The target is a Rap1a immunity protein domain-containing protein from Comamonas. Its site spans several strands and neighbouring helices, with hydrophobic side chains bordered by charged ones.

Target sequence: MKTFISILMLLACGAVAAQPAPKLNERLLRAALEDSLKDADSAKFKNIRYKPSEVGLWKMCGQVNAKNGYGAYSGFERFIGFAIKNQGEPLQYLVLSIGEAAESLCAKDGLN

Starting antibody Fv: VH: EVQLQQSGPELVKPGASVKISCKASGYTFTEYHMNWMKQSPEKSLEWIGEINPENGETTDNQKFKAKATLTVDKSSSTAYMQLKSLTSEDSAVYYCARDLGAYWGQGTSVTVSS VL: DIVLTQSPASLAVSLGQRATISCRASESNKYFQGKAIQWYQQKPGQPPKVLIYAASILKSGVPARFSGSGSGTDFSLNIHPVEEDDIAMYFCQQDGIDSLTFGGGTKLEIK

Here is the predicted structure of the unmutated complex.
Amino acid sequence: MKTFISILMLLACGAVAAQPAPKLNERLLRAALEDSLKDADSAKFKNIRYKPSEVGLWKMCGQVNAKNGYGAYSGFERFIGFAIKNQGEPLQYLVLSIGEAAESLCAKDGLN
Amino acid sequence: EVQLQQSGPELVKPGASVKISCKASGYTFTEYHMNWMKQSPEKSLEWIGEINPENGETTDNQKFKAKATLTVDKSSSTAYMQLKSLTSEDSAVYYCARDLGAYWGQGTSVTVSS
Amino acid sequence: DIVLTQSPASLAVSLGQRATISCRASESNKYFQGKAIQWYQQKPGQPPKVLIYAASILKSGVPARFSGSGSGTDFSLNIHPVEEDDIAMYFCQQDGIDSLTFGGGTKLEIK
């Protein structure tokens, strides 16, 4: 009886530690960038990487390229932020930094 | 589940050294930085420094650079902090914490007494 | 280093009322768009527990009566309605690239 109960508790606990990151939703990510970019609707993304921080929270790094104030794409820049997905809640993104600081922070976490 | 288990309380004399351990379980030890904090009764929390367990590189608060040495043992998934030349001002509770501070050890009380 | 000044140092609030704790940074954290503030709760004999990430993101499992707001240099933690379980110390904390700093703490008591 003890071994059977322990096996069940291990199975329940083990599943929580390895939750996969949510599937990328670019529309929501563009929305999270509206205050950081001149033209967030034009944003293109690549190299999106995730690192679990806790259940429902991932540190997120990637690259973004959006039109500047002159309507031109000027190249991809690194960004760092979070993906947040709590059970029963909508997916959210928060972008914390774009550019050189994000390059350093993403490299420090092995997410470049 | 992520756990950080710290070593037990220390009662030591002035001038001595102490080495506090922080054993990690429930995650890949080398993938997350380990931070150390000091909390004294008369002061808020102070950050001592952080260590990258993958390569042993540290970022130290200048205030604690001569006081604290941070190390890791990858094979045992354990971080260490050595405090040296102890004075009564070093009497505090010391914490290890992973990355963003969601996971803290239980704390290690250090009392420096003659 | 960015210095965090919390106010008040001590706060007594009646059950069911609103508690507001302020955290002022000596300068904006340009690396995190002025959002790199965590809020912690600490009860006696326990390690600090994070309530809020990045000024406003509620940690999973933290009651919705806790909320955080602010950016740049002025941040606040709100508790509404205050319950007896909220008697604790509260700290703000700021991430930097090469440093971490904490506010001096605020003791919340029930009137």
């Amino acid at each position: 009886m003890k071994t059977f109960i322990s096996i069940l508790m291990l199975l329940a606990c083990g599943a929580v530690a390895a939750q996969p990151a949510p599937k990328l939703n670019e529309r929501l990510l563009r929305a999270a960038l509206e205050d950081s970019l001149k033209d967030a609707d034009s944003a293109k993304f690549k190299n999106i990487r995730y690192k679990p921080s806790e259940v429902g929270l991932w540190k997120m790094c990637g690259q973004v390229n959006a039109k500047n104030g002159y309507g031109a794409y000027s190249g991809f820049e690194r960004f760092i932020g979070f993906a947040i997905k709590n059970q029963g809640e909508p997916l959210q993104y928060l972008v914390l930094s774009i550019g050189e600081a994000a390059e350093s922070l993403c490299a420090k976490d092995g997410l470049n | 589940e992520v756990q950080l288990q710290q070593s037990g309380p220390e009662l030591v004399k002035p001038g001595a050294s102490v080495k506090i351990s922080c054993k990690a379980s429930g995650y890949t030890f080398t993938e997350y930085h380990m931070n150390w904090m000091k909390q004294s009764p008369e002061k808020s929390l102070e950050w001592i420094g952080e260590i990258n367990p993958e390569n042993g590189e540290t970022t130290d608060n200048q205030k604690f650079k001569a006081k604290a040495t941070l190390t890791v043992d990858k094979s045992s998934s354990t971080a260490y902090m050595q405090l040296k030349s102890l004075t009564s001002e070093d009497s505090a509770v010391y914490y290890c914490a992973r990355d963003l501070g969601a996971y803290w050890g239980q704390g290690t009380s250090v009392t420096v007494s003659s | 280093d960015i210095v965090l000044t919390q106010s008040p140092a001590s706060l007594a609030v009646s059950l069911g009322q609103r508690a507001t704790i302020s955290c002022r940074a000596s300068e904006s954290n340009k690396y995190f768009q002025g959002k790199a503030i965590q809020w912690y709760q600490q009860k006696p004999g326990q390690p600090p527990k994070v309530l809020i990430y990045a000024a406003s993101i509620l940690k999973s499992g933290v009651p919705a009566r806790f909320s955080g707001s602010g950016s740049g240099t002025d941040f606040s933690l709100n508790i509404h309605p205050v319950e007896e379980d909220d008697i604790a110390m509260y700290f703000c904390q700021q991430d930097g690239i090469d440093s971490l700093t904490f506010g001096g703490g605020t003791k919340l008591e029930i009137k």

HC and LC mark the binder's heavy and light chains, and residues with neither label belong to the target. Numbering is sequential along each chain. All structures and binding outcomes here are computed, not measured.

## Design 1

The replacements are HC Arg98→Thr + LC Tyr31→Asp + LC Tyr53→Trp. HC Arg98 hydrogen-bonds to the Ser53 backbone, LC Tyr31 contacts Ser97 and Ala101, and LC Tyr53 lies against Leu57 and hydrogen-bonds to Glu54. Under these changes, the predicted interface becomes neither stronger nor weaker, so the starting Fv remains the working design.

The hydrogen bonds to Ser53 and Glu54 disappear, while LC Asp31 and LC Trp53 keep their positions' other contacts. Those bonds may be dispensable.

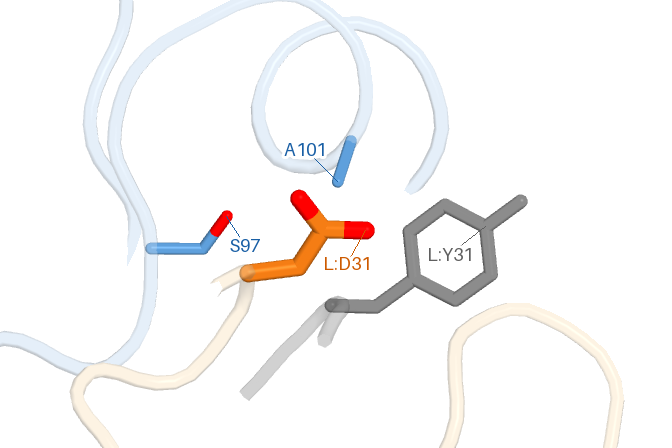
LC Tyr31→Asp beside Ser97 and Ala101, with the old side chain gray, the new one orange and target residues blue. Here and below, any dashes link polar atoms that lie close in one sampled model; a bond that most other predictions lack is treated as absent in the text.

## Design 2

HC Tyr32→Glu + HC Tyr103→Gln + LC Phe32→Leu replaces rings resting on Lys51 and Pro52, on Glu54, and on Leu96 and Leu105, respectively. Applied to the working design, this set is predicted to disfavor binding. No reliable pose emerges, though lost aromatic packing is a plausible cause.

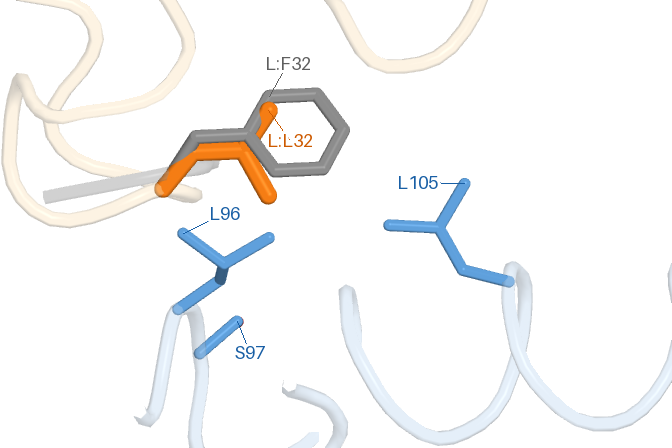
LC Phe32→Leu near Leu96, Ser97 and Leu105.

## Design 3

HC Leu100 touches Phe82, and LC Ile57 touches Ile84. With HC Leu100→Gln + LC Ile57→Lys on the binder, predicted binding is down against the working design. The binder's placement is uncertain, but polar groups probably suit these hydrophobic partners poorly.

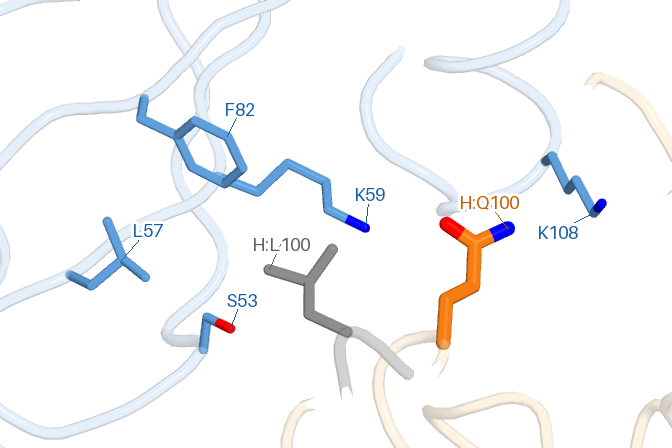
HC Leu100→Gln overlaid on the earlier pose, near Leu57, Lys59 and Phe82.

## Design 4

HC Tyr32→Arg + LC Ile57→Tyr changes the ring on Lys51 and Pro52 and the branched side chain on Ile84. The binder ends up binding far worse in the prediction, with no dependable pose. Repulsion from Lys51 and crowding near Ile84 are both possible.

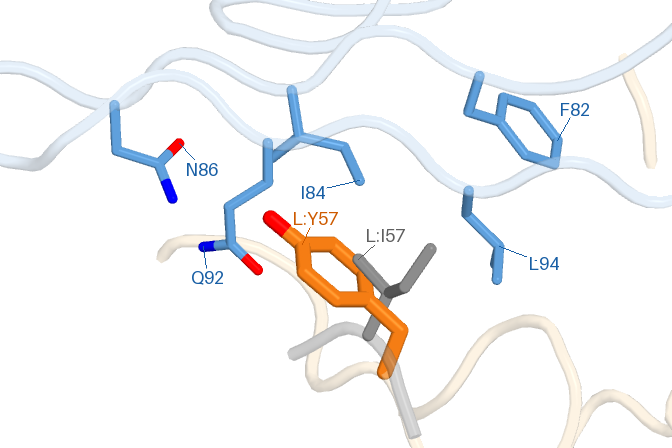
LC Ile57→Tyr near Phe82, Ile84 and Leu94.

## Design 5

The replacements are LC Gln33→Ile + LC Lys35→Asp. LC Gln33 hydrogen-bonds to Ser36, while LC Lys35 only grazes Leu94. Following the change, the binder is expected to bind about as strongly as before, and the pair is not kept.

LC Ile33 rests against Ser36, Leu96, Ser97 and Ile98 and forms a backbone hydrogen bond with Leu96. These gains may offset the lost polar contact.

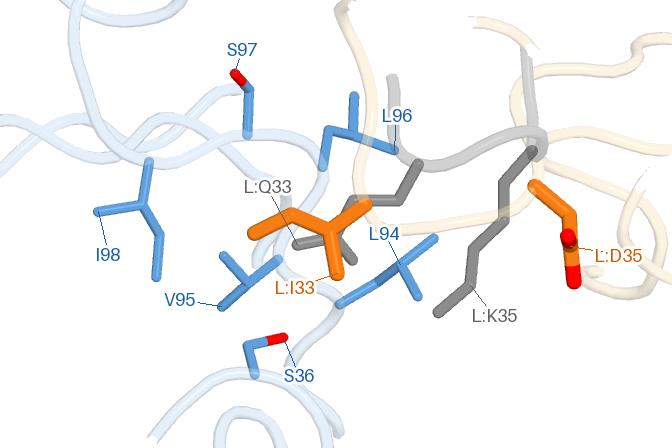
LC Gln33→Ile + LC Lys35→Asp beside Ser36 and the stretch from Leu94 to Ile98.

## Design 6

HC Glu50 forms a salt bridge with Lys108, and HC Tyr103 leans on Glu54. With HC Glu50→Asp + HC Tyr103→Phe present, the modelled hold on the target stays about the same, and the working design is unchanged. Both contacts survive, suggesting that a shorter acid and a ring without its hydroxyl suffice.

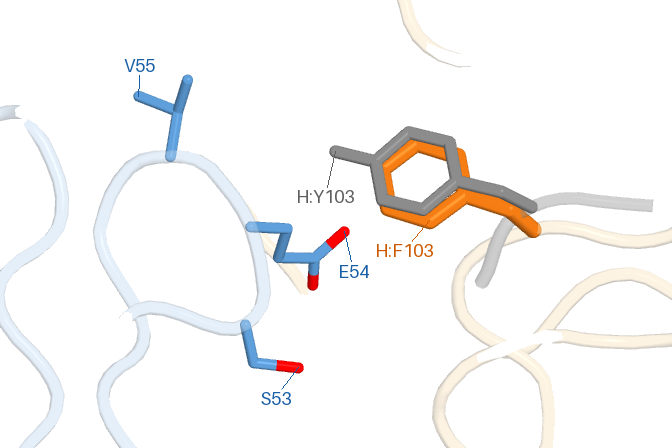
HC Tyr103→Phe beside Ser53, Glu54 and Val55.

## Design 7

HC Tyr103→Arg + LC Tyr31→Asn + LC Tyr53→Asp replaces both rings on Glu54 and, at LC position 31, the one on Ala101. Under this set, the predicted interface becomes weaker. Its contacts cannot be assigned reliably, but lost packing and an acid near Glu54 could both contribute.

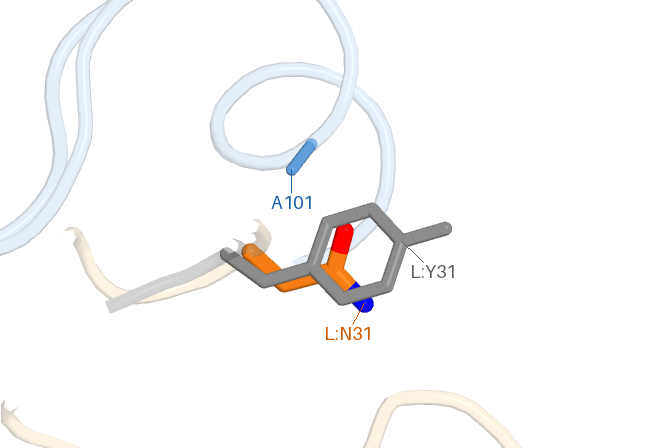
LC Tyr31→Asn beside Ala101.

## Design 8

The replacements are HC Asp99→Glu + LC Lys59→Arg. HC Asp99 pairs with the target's Lys59 and sits near the like-charged Asp109, while LC Lys59 pairs with Glu54. Applied to the working design, the change favors predicted binding and is carried forward.

The pose shifts, and HC Glu99 now bridges to Lys51, still close to Asp109. LC Arg59 keeps the packing and salt bridge with Glu54. Longer side chains of the same charge may reach their partners more comfortably.

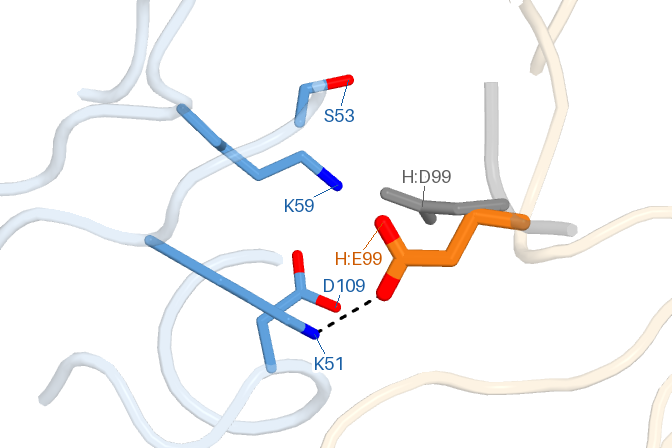
HC Asp99→Glu among the target's Lys51, Lys59 and Asp109.

## Design 9

HC Glu50 pairs with Lys108, and LC Ala54 brushes Leu94 and Leu96. With HC Glu50→Gln + LC Ala54→Val on the binder, computed binding is down against the working design.

LC Val54 meets Phe82 and Leu94, but the pose moves. The salt bridges to Lys108 and Glu54 vanish, as do HC Tyr32's packing on Lys51 and bond to Pro52. The missing charge, the added bulk or both may be responsible.

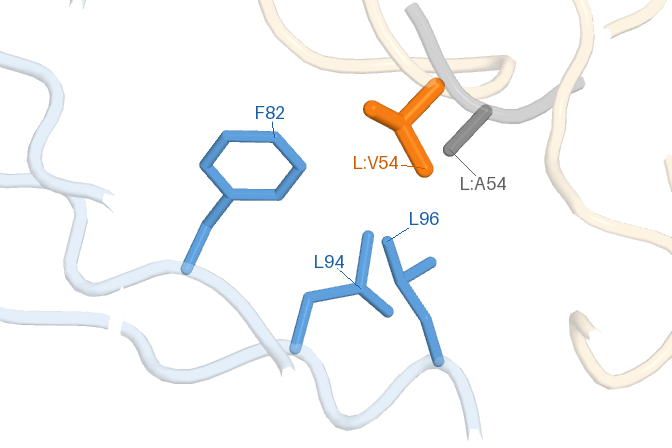
LC Ala54→Val near Phe82, Leu94 and Leu96.

## Design 10

The replacements are HC Tyr103→Lys + LC Tyr31→Asp + LC Ile97→Phe. The tyrosines rest on Glu54 and Ala101, respectively, and LC Ile97 just reaches Ala101 and Lys108. As for this set, the modelled binder ends up binding worse.

LC Phe97 settles against Ala101 and Leu105 and LC Asp31 preserves the earlier contacts, but HC Lys103 finds no lasting partner. Losing the ring on Glu54 is a likely cost.

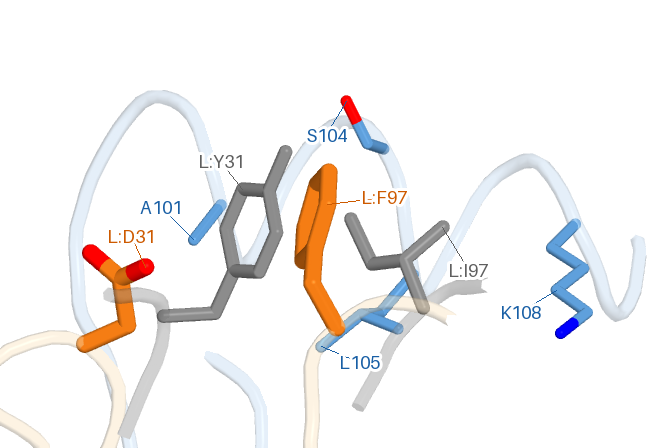
LC Tyr31→Asp + LC Ile97→Phe near Ala101, Leu105 and Lys108.

## Design 11

HC Glu99→Tyr + LC Arg59→Asp changes the salt-bridge partners of Lys51 and Glu54. Following these replacements, the binder is predicted to bind far more weakly. No trustworthy pose results, plausibly because one attraction is removed and the other becomes a repulsion.

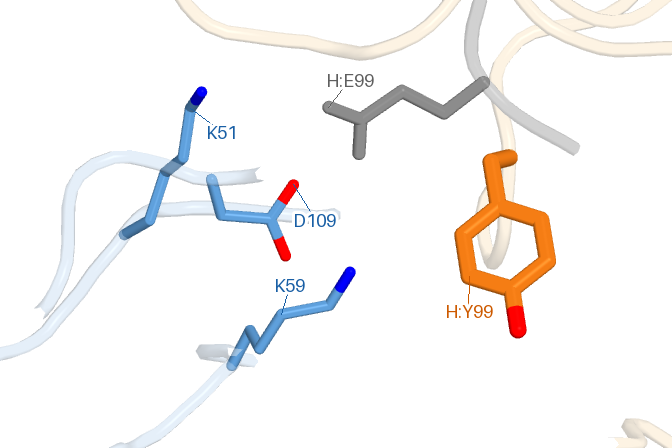
HC Glu99→Tyr among the target's Lys51, Lys59 and Asp109.

## Design 12

The replacements are HC Tyr32→Phe + LC Gln33→Lys + LC Ser56→Lys. HC Tyr32 lies on Lys51 and hydrogen-bonds to the Pro52 backbone, while neither LC residue currently has a stable contact. With all three present, the predicted hold is about level, and none is kept.

In a shifted pose, HC Phe32 covers Lys51 and Pro52 without the hydrogen bond, and the new lysines stay unengaged. Ring packing may make up for the hydroxyl.

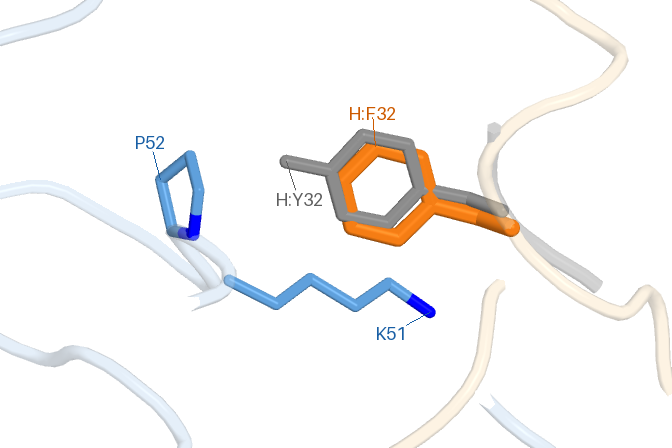
HC Tyr32→Phe beside Lys51 and Pro52.

## Design 13

HC Tyr32→Phe + LC Arg59→Lys alters the ring at Lys51 and Pro52 and the charged partner of Glu54. Under this pair, the computed interface becomes weaker.

The pose shifts and backbone hydrogen bonds rearrange. LC Lys59 still touches Glu54 but forms no salt bridge. Since Design 12 tolerates HC Phe32, losing the arginine is the likelier cause, though it is not tested alone.

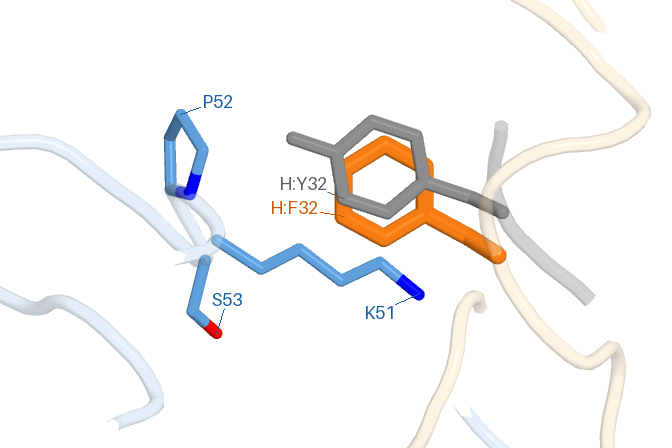
HC Tyr32→Phe near Lys51, Pro52 and Ser53.

## Design 14

The replacements are HC Glu31→Leu + LC Ala36→Gly. HC Glu31 hydrogen-bonds to Lys51 through its own backbone, and LC Ala36 has no consistent target contact. Applied to the working design, the pair is predicted to favor binding and is kept.

Neither position gains a contact, but the pose shifts. HC Leu100 now presses on the target's Lys59 and Phe82, and LC Gln33 bonds backbone to backbone with Leu96. The benefit appears indirect.

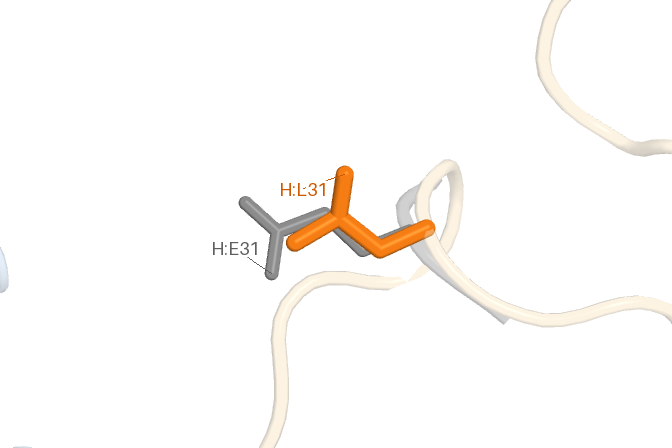
HC Glu31→Leu, with no target residue close enough to draw.

## Design 15

HC Tyr32 contacts Lys51 and Pro52, HC Leu100 contacts Lys59 and Phe82, and LC Ser60 skims Val55 and Asn86. With HC Tyr32→Trp + HC Leu100→Val + LC Ser60→Thr on the binder, predicted binding is sharply down.

HC Trp32 extends to Ser53 but loses the Pro52 hydrogen bond, and LC Thr60 bonds to Asn86. HC Val100 loses both partners, and LC contacts with Phe82, Ser97 and Lys108 lapse. Valine may be too short here, or tryptophan too large.

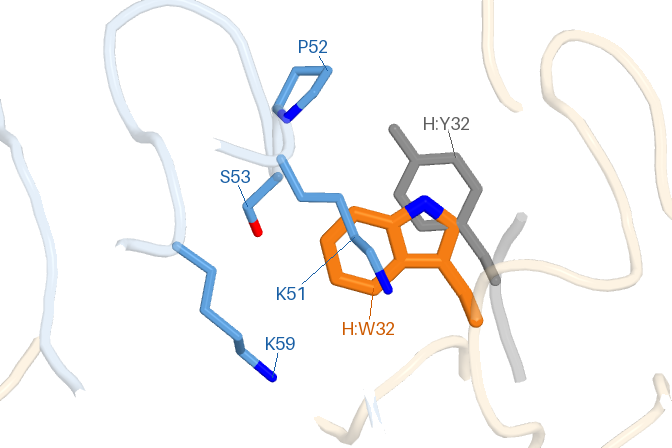
HC Tyr32→Trp near Lys51, Pro52 and Ser53.

## Design 16

The replacements are HC Glu57→Lys + LC Gln33→Leu + LC Ile97→Tyr. HC Glu57 has no regular partner, LC Gln33 contacts Ser36, Leu96 and Ser97, and LC Ile97 contacts Leu105 and Lys108. The binder ends up binding better in the prediction, and this becomes the working design.

LC Leu33 trades the Ser36 hydrogen bond for packing on Val95. LC Tyr97 spreads across Ser104, Leu105 and Lys108, and LC Tyr31 also reaches Leu105. Broader packing probably helps, while HC Lys57 makes no lasting contact.

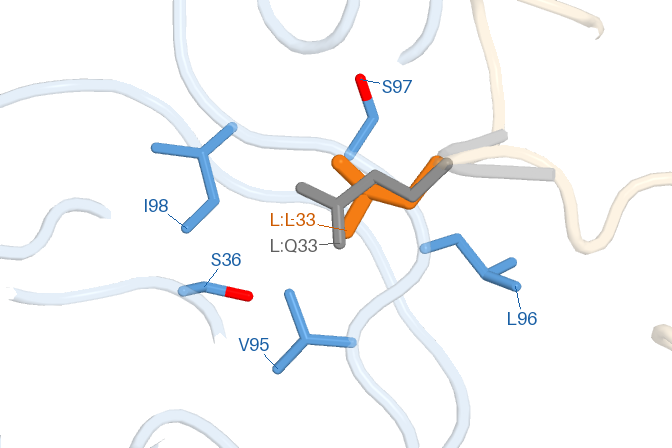
LC Gln33→Leu beside Ser36, Val95, Leu96 and Ser97.

## Design 17

HC Tyr32→Phe + LC Phe32→Met + LC Leu33→Ile changes residues touching Lys51 and Pro52, Leu96 and Leu105, and Val95 through Ser97, respectively. With these present, the binder's hold is expected to loosen.

LC Met32 keeps both leucine contacts, but the Pro52 hydrogen bond, the Val95 contact and HC Tyr103's packing on Glu54 are gone. Several small losses may add up.

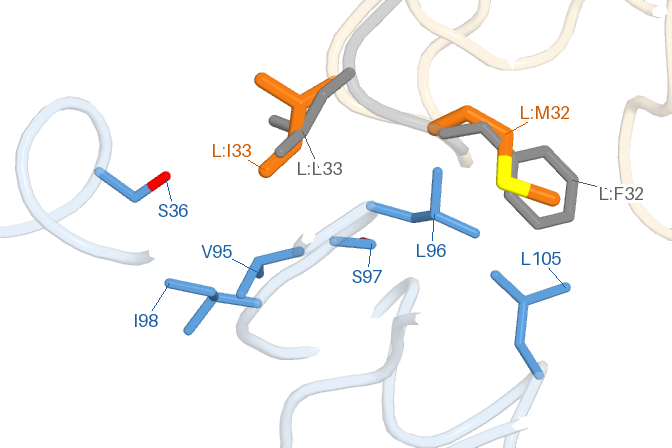
LC Phe32→Met + LC Leu33→Ile near Val95, Leu96 and Leu105.

## The resulting binder

Design 16 is the best overall, with far better predicted binding than the start and a confidently modelled interface. It combines the replacements from Designs 8, 14 and 16.

Final sequence: VH: EVQLQQSGPELVKPGASVKISCKASGYTFTLYHMNWMKQSPEKSLEWIGEINPENGKTTDNQKFKAKATLTVDKSSSTAYMQLKSLTSEDSAVYYCARELGAYWGQGTSVTVSS VL: DIVLTQSPASLAVSLGQRATISCRASESNKYFLGKGIQWYQQKPGQPPKVLIYAASILRSGVPARFSGSGSGTDFSLNIHPVEEDDIAMYFCQQDGYDSLTFGGGTKLEIK

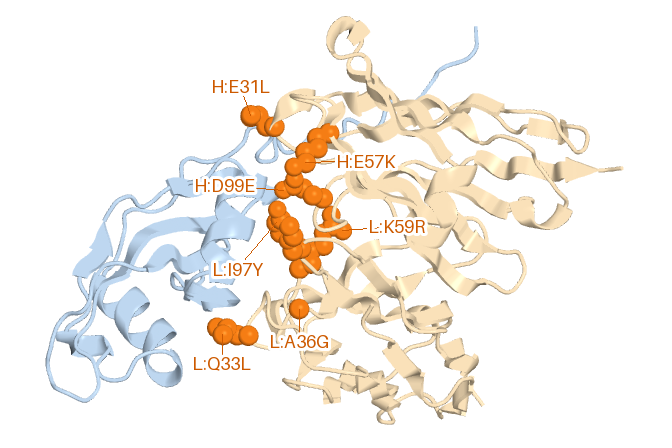
The whole final complex, with the target pale blue, the binder pale orange and side chains that differ from the start as orange spheres.

The predictions favor complementary charges around the site: an acid at HC 50 for Lys108, glutamate at HC 99 for the target's Lys51 and Lys59, and arginine at LC 59 for Glu54. They also favor aromatic rings at HC 32, HC 103 and LC 53, along the stretch from Lys51 to Glu54.

On the hydrophobic surface, they favor HC Leu100 and LC Ile57 around Phe82 and Ile84, LC Phe32 and LC Leu33 around Leu96, and LC Tyr97 against the helix carrying Leu105. HC Leu31 and LC Gly36 may help indirectly, through the pose.

Because the replacements come in groups, each preference is an inference. Within that limit, the predictions argue against neutralizing or reversing the paired charges, making HC 100 shorter or polar, placing a charged or bulky residue at LC 57, and exchanging the rings at HC 32, HC 103 or LC 53 for charged side chains.